Residue swaps in a nanobody designed against a Tad2 family protein

The target was the Thoeris anti-defense Tad2 family protein from Ligilactobacillus salivarius.

Target sequence: MYINQAVKKALKSRKGMTRENMDLILFPTSSDFGCILVVPYEKSDIPITSVRWNPKAEDLLADDWKAL

Starting nanobody, numbered sequentially along the chain: QVQLVESGGGLVQPGGSLRLSCAASGFSSGEFSKYDMGWFRQAPGQGLEAVAAIQRGGGKTYYADSVKGRFTISRDNSKNTLYLQMNSLRAEDTAVYYCAAIGVRGGNILDAEFYWGQGTLVTVSS

This is the structural model for those sequences.
């Protein structure tokens, strides 16, 4: 699905959204946190939660988004 | 099974304080400490707003600009509990406050786990 549809579904489910080959989960909010990033627990030594996802143009145009 | 239960909401006058607690149950021993946690709020007719977040190690915290300097998030991993200290409360802080826990078991993002409490109402009114 396109990103706007994924955001609507993710706000309803409260489980976030991702793309087919994306290694993180995005949790959209109506706040200055923007989209909260959740990185898989076992894939990184870096903090697993961050704020203000910074999208690429390809992410905004993609049709492989899914809500969790 | 995992449950999150918020408490500490209520009616308070502007300038007052409240402390919210979120008690987590159903986690296996040591598993609570592996989840990032956050407080969210929603006023009637408004979107879900992130208020504060705390990483699983308790080291890094995030605050919405509207609450910085007034609210403090903390966690006690030995008690499986998340806290929000709310000071200098304002009418615009009136909302249902939700506790959330986010984790990914097994390293696969499709197995991400999101747990939400049922919410506690905070009303700030004179």
């Amino acid at each position: 699905m396109y990103i706007n549809q994924a955001v609507k579904k993710a706000l309803k489910s409260r489980k976030g959204m991702t793309r087919e080959n994306m290694d993180l989960i995005l949790f959209p909010t109506s706040s200055d946190f923007g989209c909260i990033l959740v990185v898989p627990y076992e894939k990184s030594d870096i903090p697993i939660t961050s704020v203000r996802w910074n999208p690429k143009a390809e992410d905004l145009l993609a049709d492989d988004w899914k809500a969790l | 099974q995992v449950q999150l239960v918020e408490s500490g909401g209520g009616l308070v006058q502007p300038g007052g304080s409240l402390r919210l607690s979120c008690a987590a149950s159903g986690f296996s021993s040591g598993e609570f400490s592996k989840y990032d946690m956050g407080w969210f709020r929603q006023a009637p007719g408004q979107g879900l707003e992130a208020v504060a977040a705390i990483q699983r190690g308790g080291g890094k915290t995030y605050y919405a600009d509207s609450v910085k300097g007034r609210f403090t998030i903390s966690r006690d991993n030995s008690k499986n509990t998340l806290y929000l200290q709310m000071n200098s409360l304002r009418a615009e802080d009136t909302a249902v406050y939700y506790c959330a826990a986010i984790g990914v078991r097994g390293g696969n993002i499709l197995d991400a786990e999101f747990y939400w409490g049922q919410g506690t109402l905070v009303t700030v009114s004179s």

All structures and all effects of changing the sequence were computational predictions, not measurements.

The first mutant combined Arg56 to His in CDR2 with Ile109 to Leu in CDR3, and the modelled interface was essentially unchanged. Leu109 met the same target residues as isoleucine (Asp23, Leu24, Ile25 and Pro40), as suits a similar aliphatic side chain. His56 rested on target Ile46, whereas arginine had grazed Tyr41 and Ile48. The starting design remained the current lead.

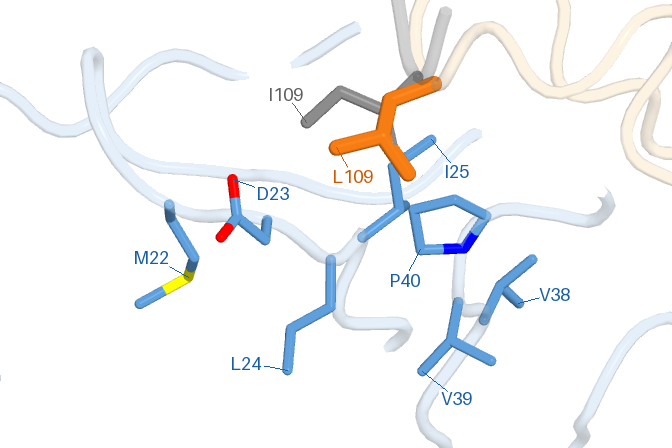
Ile109 to Leu, with the old side chain gray, the new one orange and target residues, including Asp23, Leu24, Ile25 and Pro40, blue. Throughout, dashed lines are the polar contacts of just the one model drawn; the text counts only contacts that most of the models share.

With Gly107 to Tyr and Phe114 to Glu, both in CDR3, the modelled interface deteriorated sharply. The Gly107 backbone had hydrogen-bonded to target Glu42, and Phe114 had lain against target Lys15 and Ile25. The mutant could not be placed reliably, so its contacts were unknown. A carboxylate would plausibly suit the nonpolar Ile25 poorly, but the swaps were not separated.

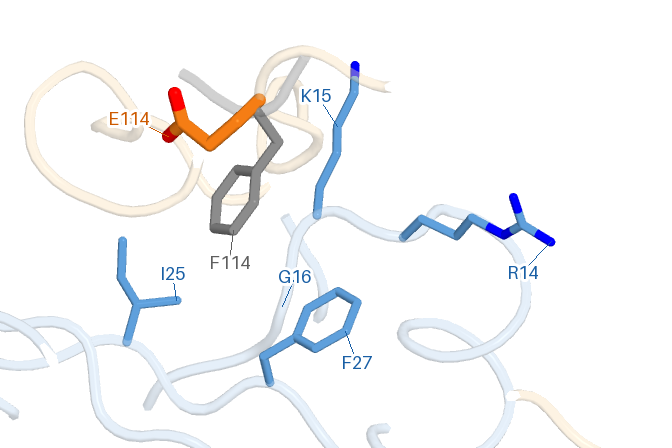
Phe114 to Glu, laid onto the earlier design's pose, near target Lys15, Ile25 and Phe27.

Gly57 to Asn in CDR2 made no appreciable difference to predicted affinity. Neither residue kept a consistent contact with the target, and the swap was not retained.

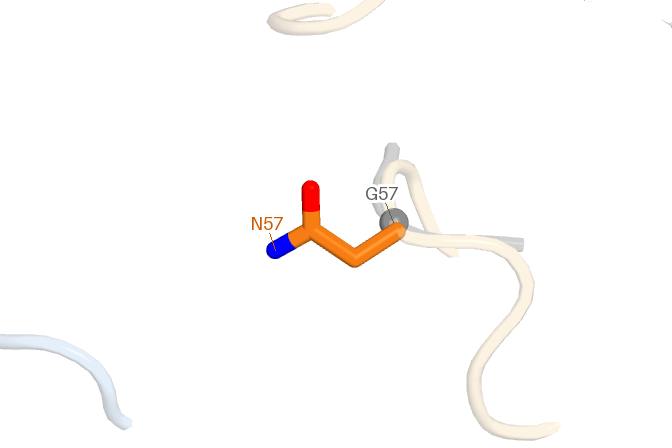
Gly57 to Asn, with no target residue near enough to be drawn.

Ala53 to Met in CDR2, together with Leu110 to Tyr in CDR3, was expected to enhance affinity greatly. Alanine had scarcely reached target Phe33, whereas methionine lay against Phe33, Ile36 and Thr49, apparently filling a largely hydrophobic space. Leu110 had only brushed target Lys66 and Leu68, while tyrosine leaned on Lys66 and hydrogen-bonded to it. Elsewhere, binder Tyr98 gained contact with target Arg14, and binder Tyr62 lost its hydrogen bond to the target Thr49 backbone. Either swap could have driven the gain, and both entered the current lead.

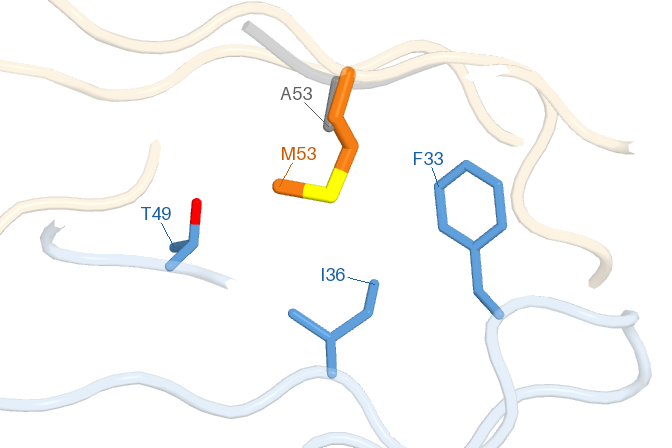
Ala53 to Met beside target Phe33, Ile36 and Thr49.

Pairing the reversion Met53 to Ala with Phe114 to Tyr was expected to reduce affinity greatly. In the current lead, Met53 contacted target Phe33, Ile36 and Thr49, and Phe114 contacted target Lys15, Ile25 and Val38. No dependable arrangement emerged for the mutant. Lost methionine packing, an added hydroxyl near nonpolar residues, or both may have been responsible.

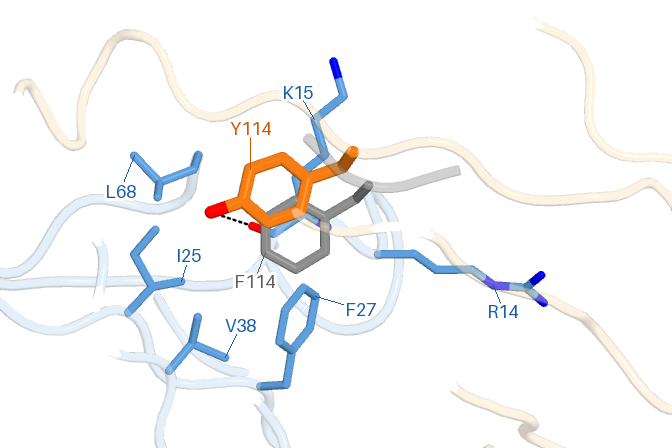
Phe114 to Tyr among target Lys15, Ile25, Phe27 and Val38.

The modelled interface deteriorated with Asp36 to Ser in CDR1. Aspartate had touched target Ile48 and Thr49 and hydrogen-bonded to both the backbone and side chain of Thr49. Serine still touched Thr49 and bonded to its side chain, but lost the backbone bond and Ile48, probably because a short hydroxyl side chain cannot span what a carboxylate can. Binder Met53 and Gln55 also lost their packing with target Phe33 and Pro47, respectively.

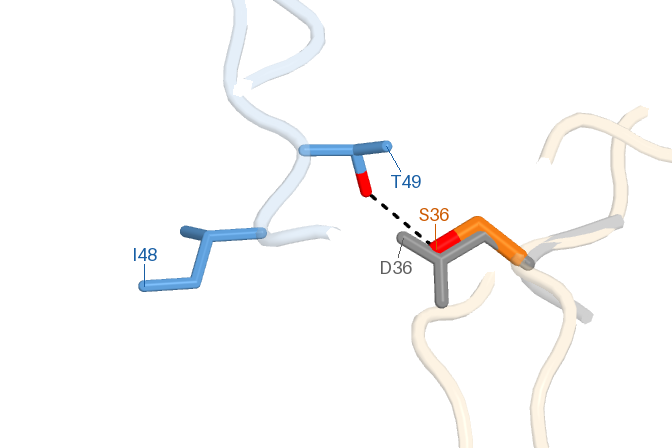
Asp36 to Ser next to target Ile48 and Thr49.

After the CDR3 swaps Ile102 to Val and Asn108 to Ser, the modelled interface improved. The smaller Val102 kept contact with target Val38 but gave up Thr49, and Ser108, like asparagine, only skimmed target Pro40. These contacts did not explain the gain. Both swaps were carried into the current lead.

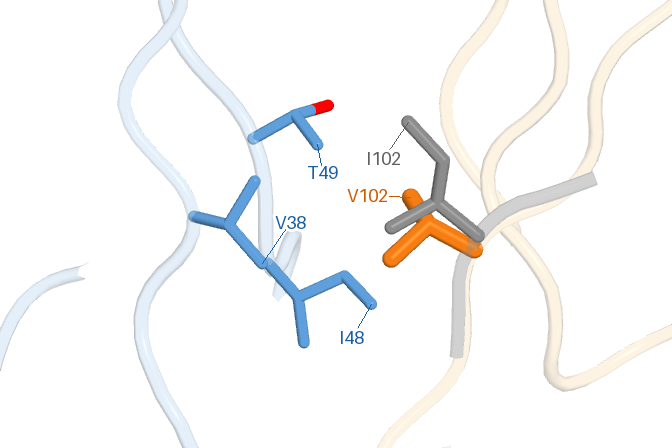
Ile102 to Val with target Val38, Ile48 and Thr49.

A mutant carrying Asp36 to Ser and Ser108 to Arg was expected to reduce affinity substantially. Ser36 again lacked the contact with target Ile48 and the bond to the Thr49 backbone. Arg108 found no stable partner, where serine had been marginally in touch with target Pro40. The losses at position 36 probably contributed, although arginine may have added to the cost.

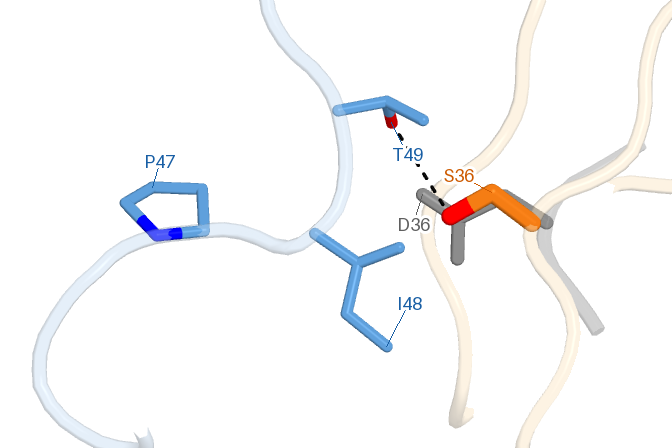
Asp36 to Ser alongside target Pro47, Ile48 and Thr49.

When Arg56 to His was combined with Phe114 to Ala, the modelled interface deteriorated markedly. In the current lead, Arg56 hydrogen-bonded to the backbone of target Ser44 and Ile46, whereas histidine hardly reached Ile46. Ala114 touched target Phe27 in place of Lys15 and Ile25. Among other shifts, binder Ala112 met target Ile25, while framework Phe40 and Leu48 lost their packing against target Phe27. His56 had been tolerated earlier, which pointed toward loss of the ring at 114, but arginine had not been making those bonds then.

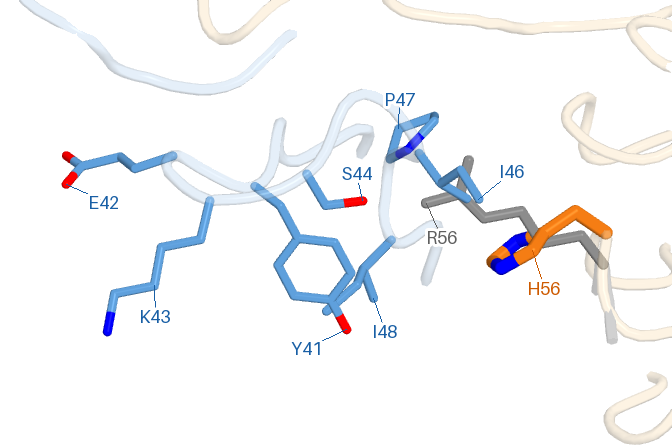
Arg56 to His near the target loop containing Lys43, Ser44 and Ile46.

Predicted affinity stayed about level with Lys60 to Gln in CDR2. Neither side chain engaged the target steadily, so the charge there appeared dispensable. Binder Phe114 picked up target Val38 without evident benefit, and the current lead was kept.

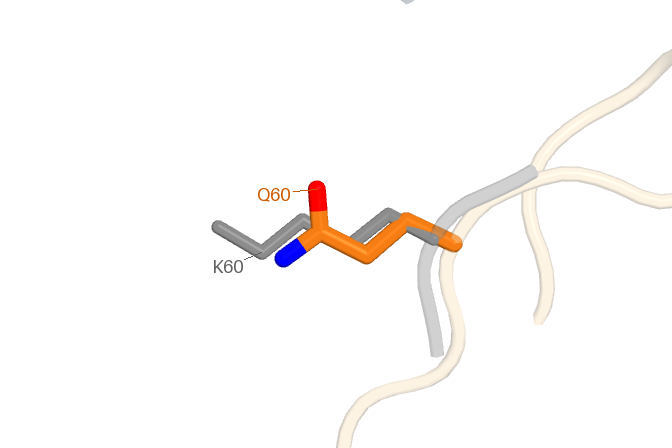
Lys60 to Gln, with no target residue within drawing range.

Ile109 to Val left the modelled interface much as it was and was not adopted. The shorter side chain lost target Thr18 but retained Asp23, Leu24, Ile25 and Pro40. Together with the earlier leucine, this suggested that the patch accepted several branched aliphatic residues.

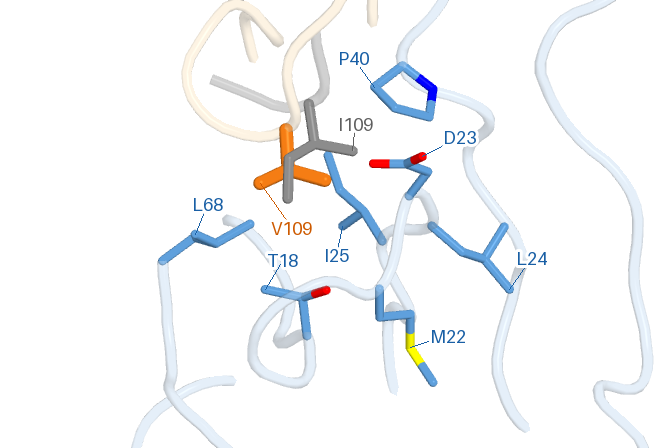
Ile109 to Val among target Thr18, Asp23, Leu24, Ile25 and Pro40.

Asp36 to Tyr with Tyr110 to Trp was expected to reduce affinity severely. Tyr36 touched target Ile48 but made none of aspartate's hydrogen bonds to Thr49. Trp110 stayed against target Lys66, without tyrosine's hydrogen bond or its contact with Leu68. Binder Gln55 also lost its hold on target Pro47 and Thr49, so a bulky ring at 36 may have disturbed its neighbours. The share of each swap was unresolved.

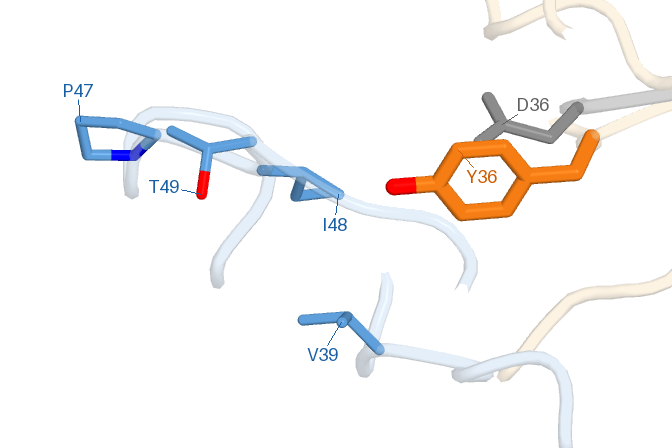
Asp36 to Tyr beside target Val39, Pro47, Ile48 and Thr49.

With Phe114 to Tyr alone, the modelled interface deteriorated greatly. Tyrosine preserved the packing against target Lys15 and Ile25 and even added a hydrogen bond to the Lys15 backbone, so the contacts did not account for the result. One possibility was that partly burying the hydroxyl cost more than the bond returned. This swap might therefore have been enough to explain the earlier decline when it accompanied Met53 to Ala.

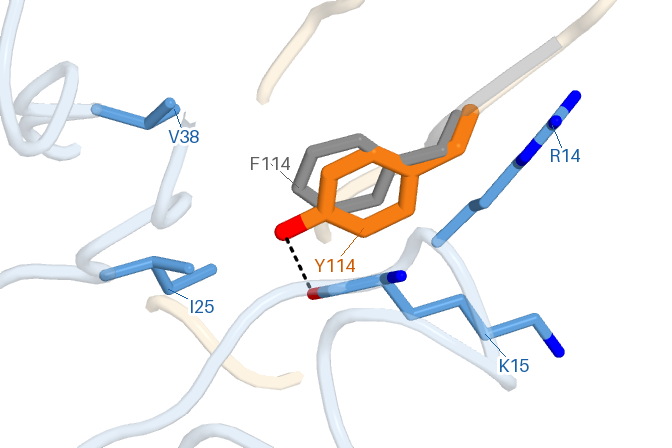
Phe114 to Tyr with target Arg14, Lys15, Ile25 and Val38.

Gly107 to Tyr by itself had little effect on predicted affinity and was not kept. Glycine lightly touched target Pro40 and Glu42, and tyrosine was similarly peripheral at Pro40 and Tyr41. Binder Gly106 gained a backbone hydrogen bond with target Glu42, while binder Tyr110 lost packing with target Lys66. This tolerance implicated Phe114 to Glu in the earlier double mutant, albeit in a different background.

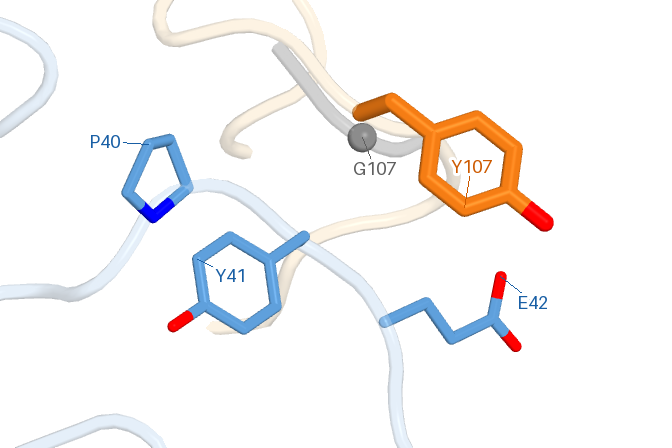
Gly107 to Tyr near target Pro40, Tyr41 and Glu42.

The modelled interface neither improved nor deteriorated appreciably with Gln55 to Met in CDR2. Both residues contacted target Pro47, and methionine replaced the hydrogen bond to the target Thr49 backbone with packing against that residue. The exchange seemed roughly even, and the current lead retained glutamine.

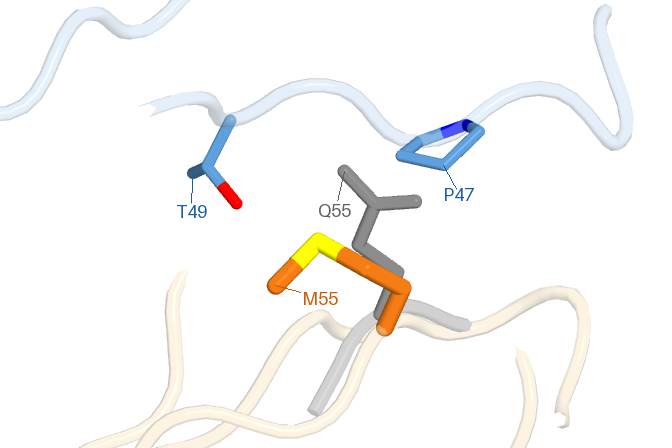
Gln55 to Met next to target Pro47 and Thr49.

A large reduction in affinity was expected from Tyr62 to Gly in CDR2. Tyrosine had rested on target Phe33 and Val51, whereas glycine made only glancing contact with Phe33. Binder Asp36 and Gln55 also lost their hydrogen bonds to target Thr49. Removing the side chain probably took away hydrophobic support and loosened the surrounding interface.

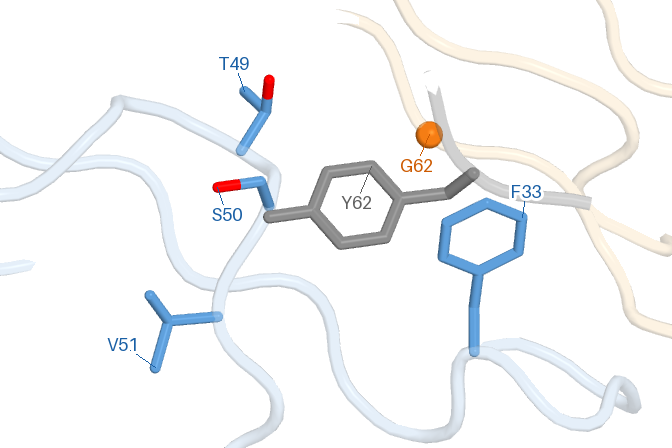
Tyr62 to Gly beside target Phe33, Thr49, Ser50 and Val51.

Tyr62 to Leu was expected to enhance affinity. Leucine kept the contact with target Phe33 but not Val51, and binder Phe114 gained target Val38. Read alongside the glycine mutant, this suggested that nonpolar bulk against target Phe33 mattered more than an aromatic ring or hydroxyl, although leucine's advantage was not obvious from its own contacts. The swap joined the current lead.

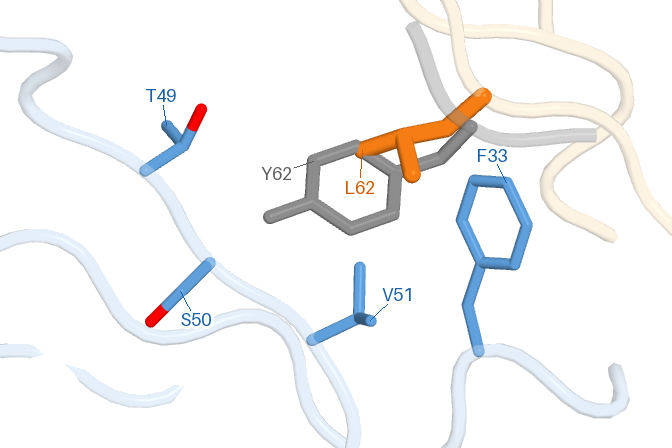
Tyr62 to Leu beside target Phe33, Thr49, Ser50 and Val51.

The best design overall carried Ala53 to Met, Tyr62 to Leu, Ile102 to Val, Asn108 to Ser and Leu110 to Tyr. Its interface was modelled with confidence and was greatly improved over the start.

Final sequence: QVQLVESGGGLVQPGGSLRLSCAASGFSSGEFSKYDMGWFRQAPGQGLEAVAMIQRGGGKTLYADSVKGRFTISRDNSKNTLYLQMNSLRAEDTAVYYCAAVGVRGGSIYDAEFYWGQGTLVTVSS

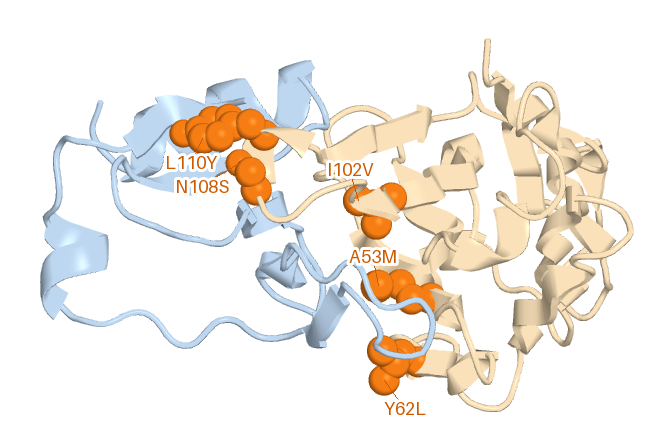
The whole final complex, with the target pale blue, the binder pale orange and side chains that differ from the start as orange spheres.

Against this target, the predictions favored nonpolar side chains over its Ile25, Phe27, Phe33, Ile36 and Val38, together with hydrogen bonds to its Thr49. On the binder, single swaps supported phenylalanine at 114, aspartate at 36 and a hydrophobic residue at 62, with leucine the best tried. Met53 with Tyr110, and Val102 with Ser108, were favored as pairs. Framework Phe40, Leu48 and Trp116 also covered target Phe27 but were never varied. Binder position 109 accepted branched aliphatic residues, and 55, 57, 60 and 107 tolerated the swaps tried. The predictions argued against a polar, charged or small replacement at 114, including even tyrosine, against serine and probably a bulky ring at 36, and against removing the side chain at 62.